# Side chains at a nanobody interface

Our target is cysteine-rich DPF motif domain-containing protein 1-like isoform X1 from Limulus polyphemus, possibly just one domain of it.

Here is its sequence: MEQATGDENNDENCCRKFTCYMCGMTETFHYFGKRPPFLKSILFLEDVYLAKDPFSPAGEGIFLLLGGHCSLCKNIVCQAEECSIYFSKRFCLSCAKDNSLQFPPELRKAIKMSST

And here is the starting nanobody, numbered sequentially along the chain: QVQLQESGGGLVQAGGSLRLSCAASGRTFSINAMGWFRKAPGKEREFVAAINWFDGDTYYADSVKGRFAFSRDNAKNTVYLQMNSLKPEDTAVYYCVAYNGNYIPIDNANAYAYWGQGTQVTVSS

Every structure and outcome you will meet is a computational prediction, with no assay behind it.

## 1. Position 59

We begin in the binder's CDR2 with tyrosine 59 to valine, which is predicted to be neutral. The ring lies against the target's Arg35 and Leu43, while valine reaches only Leu43. The binder's Asn102 also loses its hydrogen bond to target Glu46. Apparently these losses are affordable, but with no gain, the starting design remains the parent.

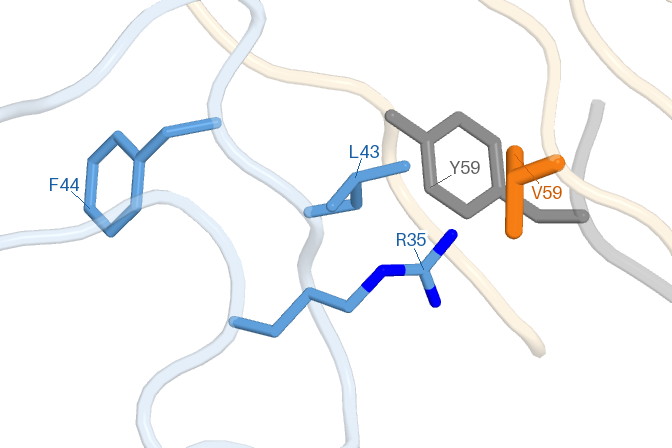
Tyrosine 59 to valine, with the old side chain gray, the new one orange, and target Arg35, Leu43 and Phe44 blue. These views use one predicted model apiece and draw its polar contacts as dashes; only those that persist from model to model count as bonds in the text.

## 2. Positions 52 and 106

Pairing asparagine 52 to serine with isoleucine 106 to tyrosine gives a poorer predicted binder. In the parent, Asn52 hydrogen-bonds to the backbone of target Leu45, and Ile106, in CDR3, touches target Ser41 and Leu43. The model cannot place this mutant reliably, and either replacement could be responsible.

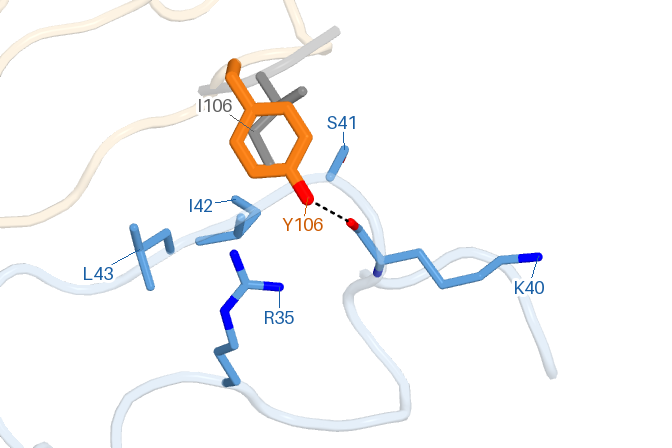
Isoleucine 106 to tyrosine, near target Ser41, Ile42 and Leu43.

## 3. Position 103

Tyrosine 103 to glutamine leaves predicted binding about the same. Both side chains rest against the target's Ile42 and Phe44. Glutamine's methylene groups may cover enough of this hydrophobic patch to make a ring unnecessary. We stay with the parent.

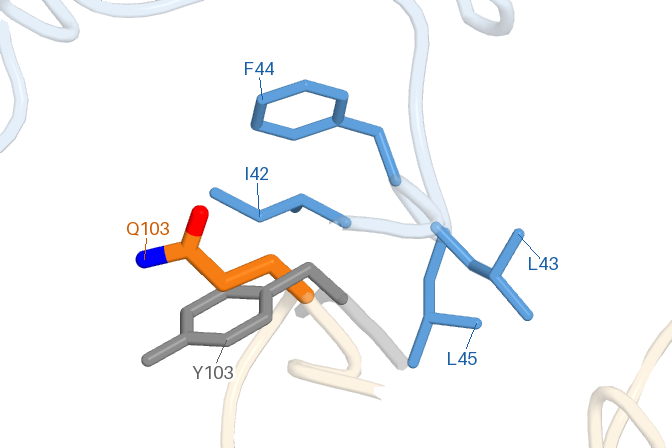
Tyrosine 103 to glutamine, beside target Ile42 and Phe44.

## 4. Position 104

With isoleucine 104 to tyrosine, the nanobody is predicted to bind more weakly. Notice that Ile104 does double duty: its backbone hydrogen-bonds to that of target Leu43, and it nestles against Leu43 and Leu45. The mutant's binding position is uncertain, but a long ring may fit poorly where the backbones come so close.

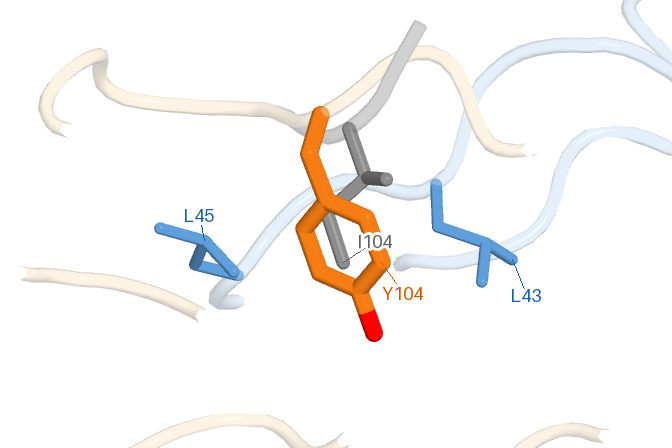
Isoleucine 104 to tyrosine, with target Leu43 and Leu45.

## 5. Positions 54 and 59

Next, phenylalanine 54 to arginine plus tyrosine 59 to threonine is predicted to be deleterious. The parent's rings meet target Ser88 and the Arg35–Leu43 patch, respectively, and the mutant has no dependable placement. Since valine is tolerated at 59, we might suspect the arginine, but this pair cannot tell us.

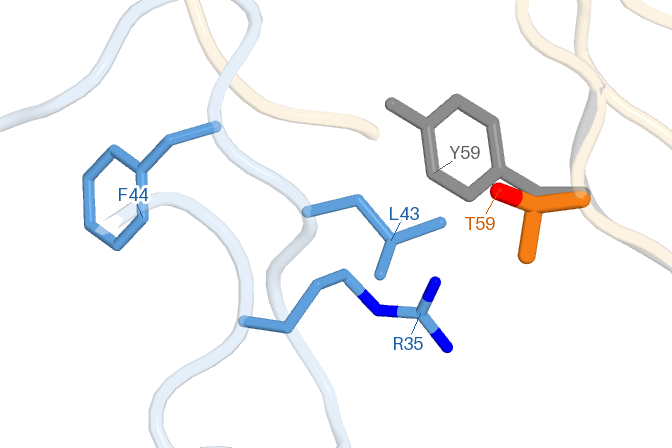
Tyrosine 59 to threonine, overlaid on the parent's pose near target Arg35, Leu43 and Phe44.

## 6. Position 106

Isoleucine 106 to threonine makes a better predicted binder. Threonine keeps the backbone-to-backbone hydrogen bond with target Ser41 and the contact with Leu43, and adds a hydrogen bond to the Ser41 backbone. It is branched like isoleucine but carries a hydroxyl, which seems to suit this partly polar spot. This mutant becomes the parent.

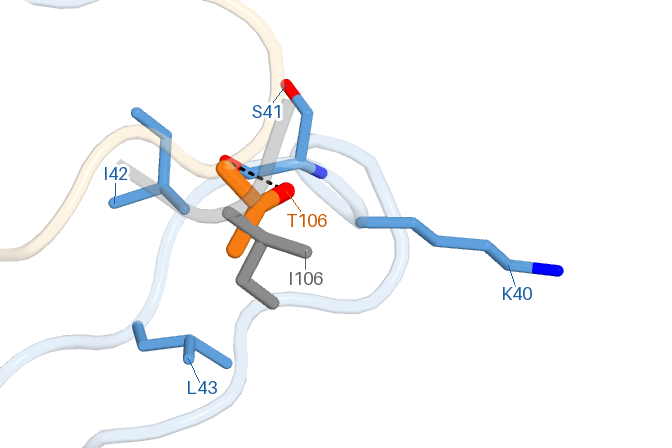
Isoleucine 106 to threonine, beside target Ser41 and Leu43.

## 7. Position 106

Now take threonine 106 to serine: by the model, it is less likely to bind. The hydrogen bonds to target Ser41 and the Leu43 contact all persist, so the contacts don't explain it. Perhaps threonine's methyl fills the space better or steadies the loop. Threonine stays.

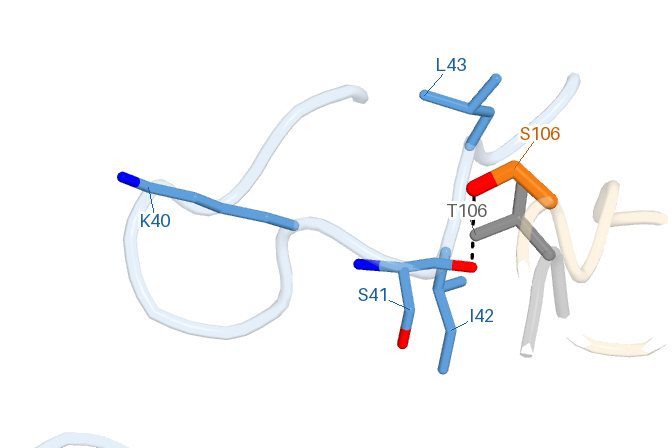
Threonine 106 to serine, beside target Ser41 and Leu43.

## 8. Position 107

One step along CDR3, aspartate 107 to tyrosine is predicted to weaken binding. In this parent, aspartate hydrogen-bonds to target Ser41, whereas tyrosine merely leans against it. A compact polar group seems the better partner for that serine.

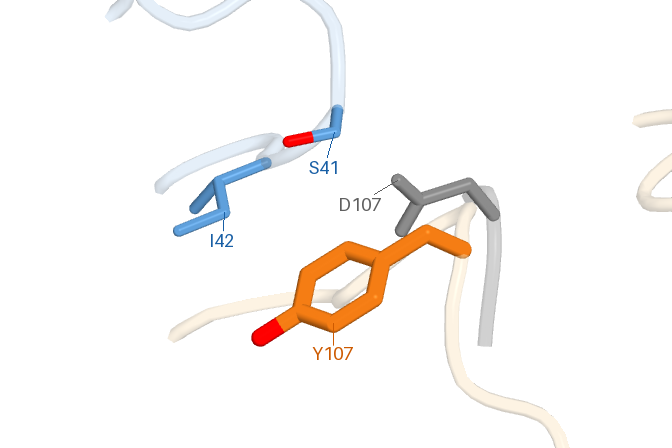
Aspartate 107 to tyrosine, near target Ser41 and Ile42.

## 9. Positions 59 and 106

Tyrosine 59 to phenylalanine, together with threonine 106 to glutamate, yields a poorer predicted binder. The model finds no convincing arrangement, so we have only the old contacts: Tyr59 with target Arg35 and Leu43, and Thr106 with Ser41 and Leu43. A long, charged side chain could disturb the latter site, though neither replacement is tested alone.

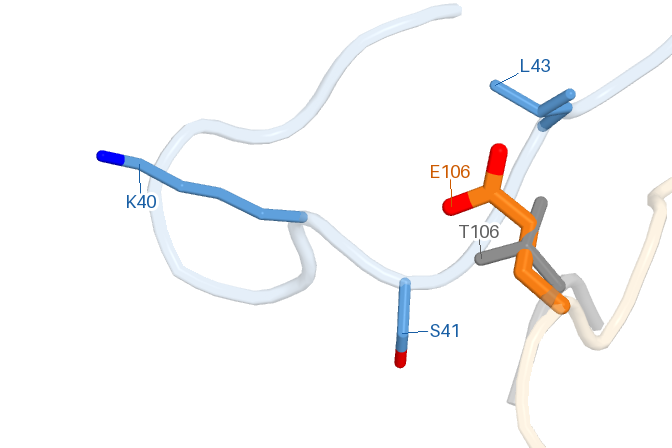
Threonine 106 to glutamate, overlaid on the parent's pose near target Lys40, Ser41 and Leu43.

## 10. Positions 54 and 102

Phenylalanine 54 to methionine with asparagine 102 to glutamate comes out neutral in the prediction. Methionine preserves the contacts with target Ser88 and Lys89. Glutamate keeps the backbone bond to target Leu45, gives up the hydrogen bond to Glu46, and gains a salt bridge to Arg90 and contact with Leu65. The binder's Asn32 also gains a hydrogen bond to target Ser88. Gains and losses may simply cancel, and we keep the parent.

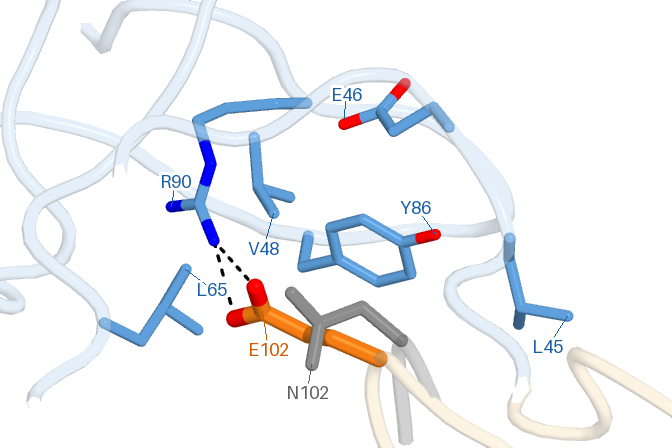
Asparagine 102 to glutamate, among target Leu45, Glu46, Leu65, Tyr86 and Arg90.

## 11. Positions 29 and 54

The mutant combining phenylalanine 29 to threonine and phenylalanine 54 to tryptophan is predicted to bind more weakly. In CDR1, Phe29 sits against target Phe87, Pro104 and Glu106, while threonine makes no lasting contact. Tryptophan retains target Ser88 but loses Lys89, and the binder's Asn102 drops its bond to target Glu46. Losing the ring at 29 is a plausible cause, though not an isolated one.

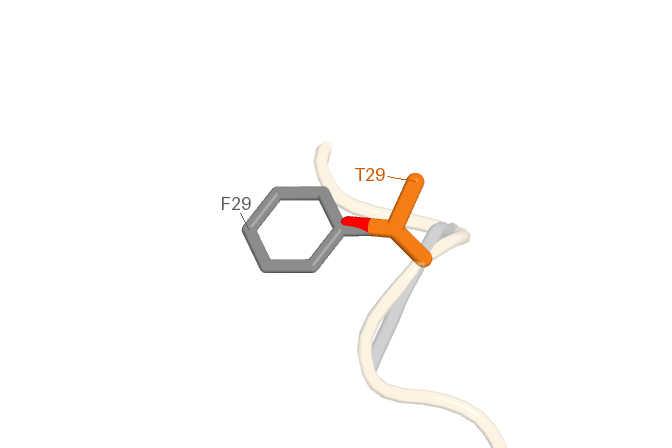
Phenylalanine 29 to threonine, with the parent overlaid on the mutant's pose and no target residue near enough to draw.

## 12. Positions 105 and 108

Proline 105 to asparagine plus asparagine 108 to glycine is predicted to bind far more tightly. Proline only grazes target Ser41, whereas the new asparagine settles against Ile42. Position 108 has no sustained target contact before or after. So modest a contact change hardly explains the gain; both replacements allow more backbone freedom, which may help CDR3 fit. We carry both into the new parent, without knowing which matters more.

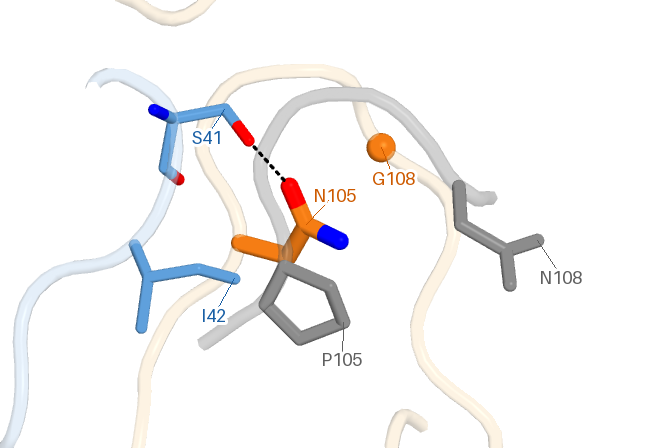
Proline 105 to asparagine and asparagine 108 to glycine, with target Ser41 and Ile42.

## 13. Positions 32 and 104

Asparagine 32 to aspartate with isoleucine 104 to glutamine makes a much poorer predicted binder. The parent's Asn32 touches target Tyr86 and hydrogen-bonds to the Ser88 backbone, and aspartate lacks its amide donor. Glutamine, meanwhile, swaps a hydrophobic partner of target Leu43 and Leu45 for a polar one. Either could hurt, and the mutant's placement is too doubtful to say more.

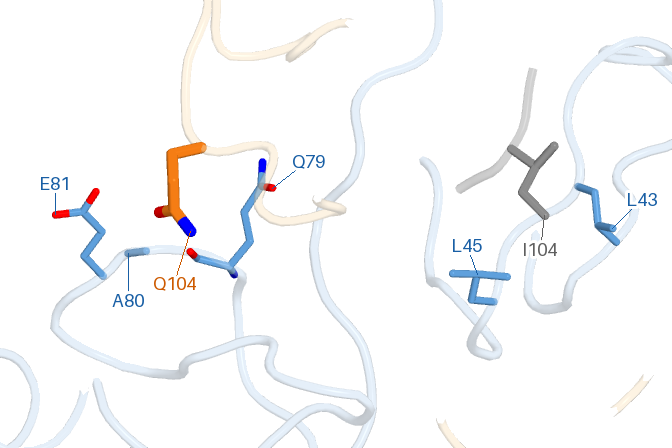
Isoleucine 104 to glutamine, overlaid on the parent's pose near target Leu43 and Leu45.

## 14. Position 54

Phenylalanine 54 to glycine is predicted to be beneficial. The ring's contact with target Ser88 gives way to the faintest brush with Ser88 and Lys89. But look at the neighbors: the binder's Asp55 gains a salt bridge to target Lys34, and its Asn52 recovers the hydrogen bond to the target's Leu45 backbone. Glycine may let CDR2 settle more comfortably. This is now our parent.

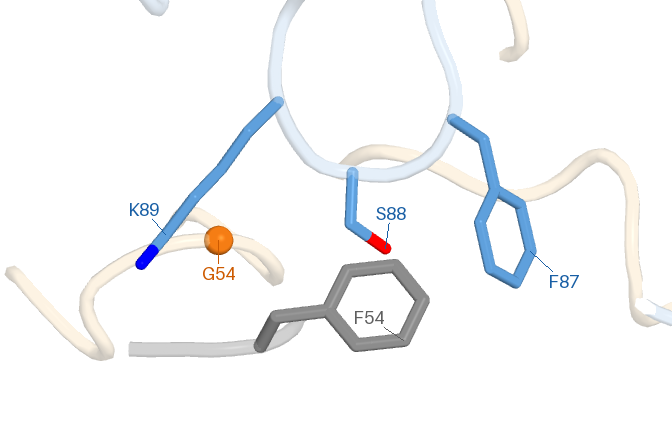
Phenylalanine 54 to glycine, near target Phe87, Ser88 and Lys89.

## 15. Position 102

By the model, asparagine 102 to proline makes binding less likely. Proline keeps the backbone bond to target Leu45 and touches Leu65 and Tyr86, but the hydrogen bond to Glu46 disappears, as does the contact between binder Asn105 and target Ile42. Neutral mutants also lose that Glu46 bond, so proline's rigidity may be the greater problem.

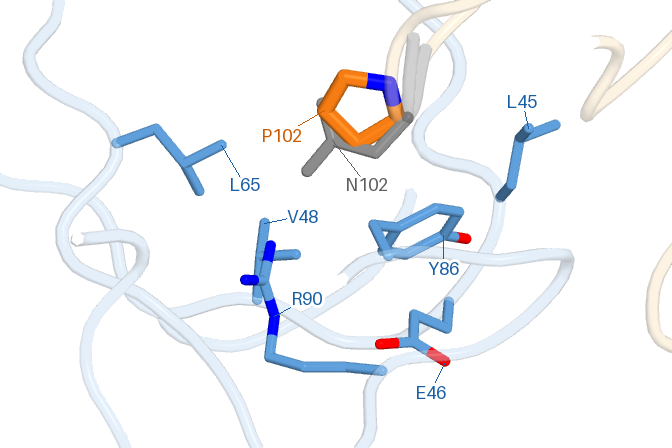
Asparagine 102 to proline, among target Leu45, Glu46, Leu65 and Tyr86.

## 16. Position 100

Asparagine 100 to proline makes no appreciable difference to predicted binding. Neither residue holds a contact with the target, which may be why proline is tolerated here. The binder's Asp107 gains a hydrogen bond to target Ser41, without evident benefit, and the parent stands.

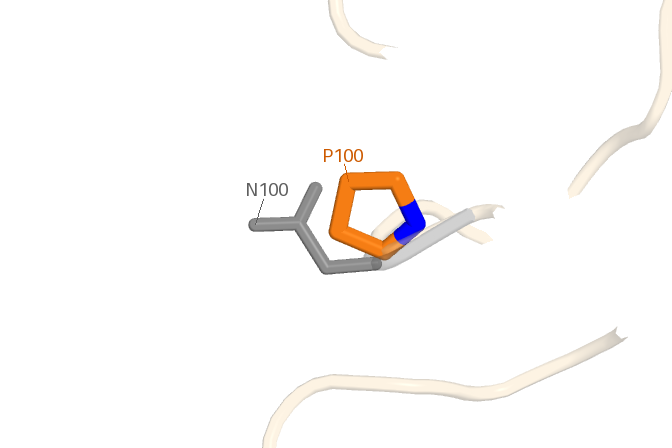
Asparagine 100 to proline, with no target residue near enough to draw.

## What this target wants

The best design, then, is mutant 14, carrying Gly54, Asn105, Thr106 and Gly108. It is a far better predicted binder than our starting nanobody, and its interface is modelled with confidence.

Here is its sequence: QVQLQESGGGLVQAGGSLRLSCAASGRTFSINAMGWFRKAPGKEREFVAAINWGDGDTYYADSVKGRFAFSRDNAKNTVYLQMNSLKPEDTAVYYCVAYNGNYINTDGANAYAYWGQGTQVTVSS

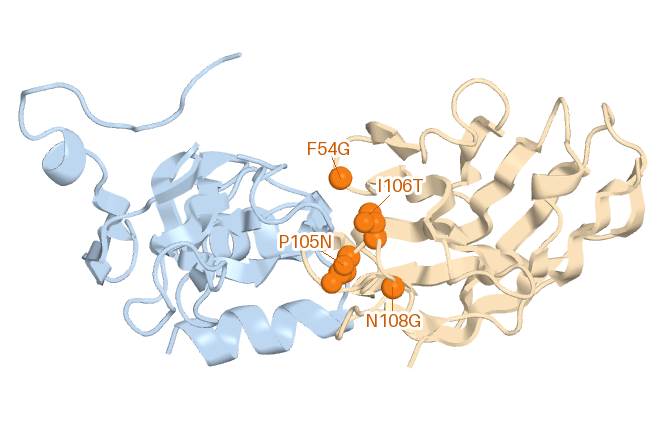
The final complex, with the target pale blue, the binder pale orange, and side chains that differ from the start as orange spheres.

The predictions favor a CDR3 running along the target from Ser41 to Leu45, with binder positions 102, 104 and 106 making backbone hydrogen bonds. They favor a compact hydrophobic side chain at 104, threonine at 106 and aspartate at 107, with Asn105 and Gly108 as a pair. Position 102 suits asparagine and appears to tolerate glutamate, while 59 and 103 can do without their rings.

Around that core, the favored design sets Phe29 against target Pro104, Glu106 and Leu107, and uses the amides of Asn32 and Asn52 to reach the target backbone. Glycine at 54 accompanies a salt bridge from Asp55 to target Lys34.

What should you avoid? The predictions argue against tyrosine at 104 or 107, proline at 102, and trimming Thr106 to serine. Less certainly, because those replacements come in pairs, they discourage a polar residue at 104, a large or charged one at 106, and losing the ring at 29.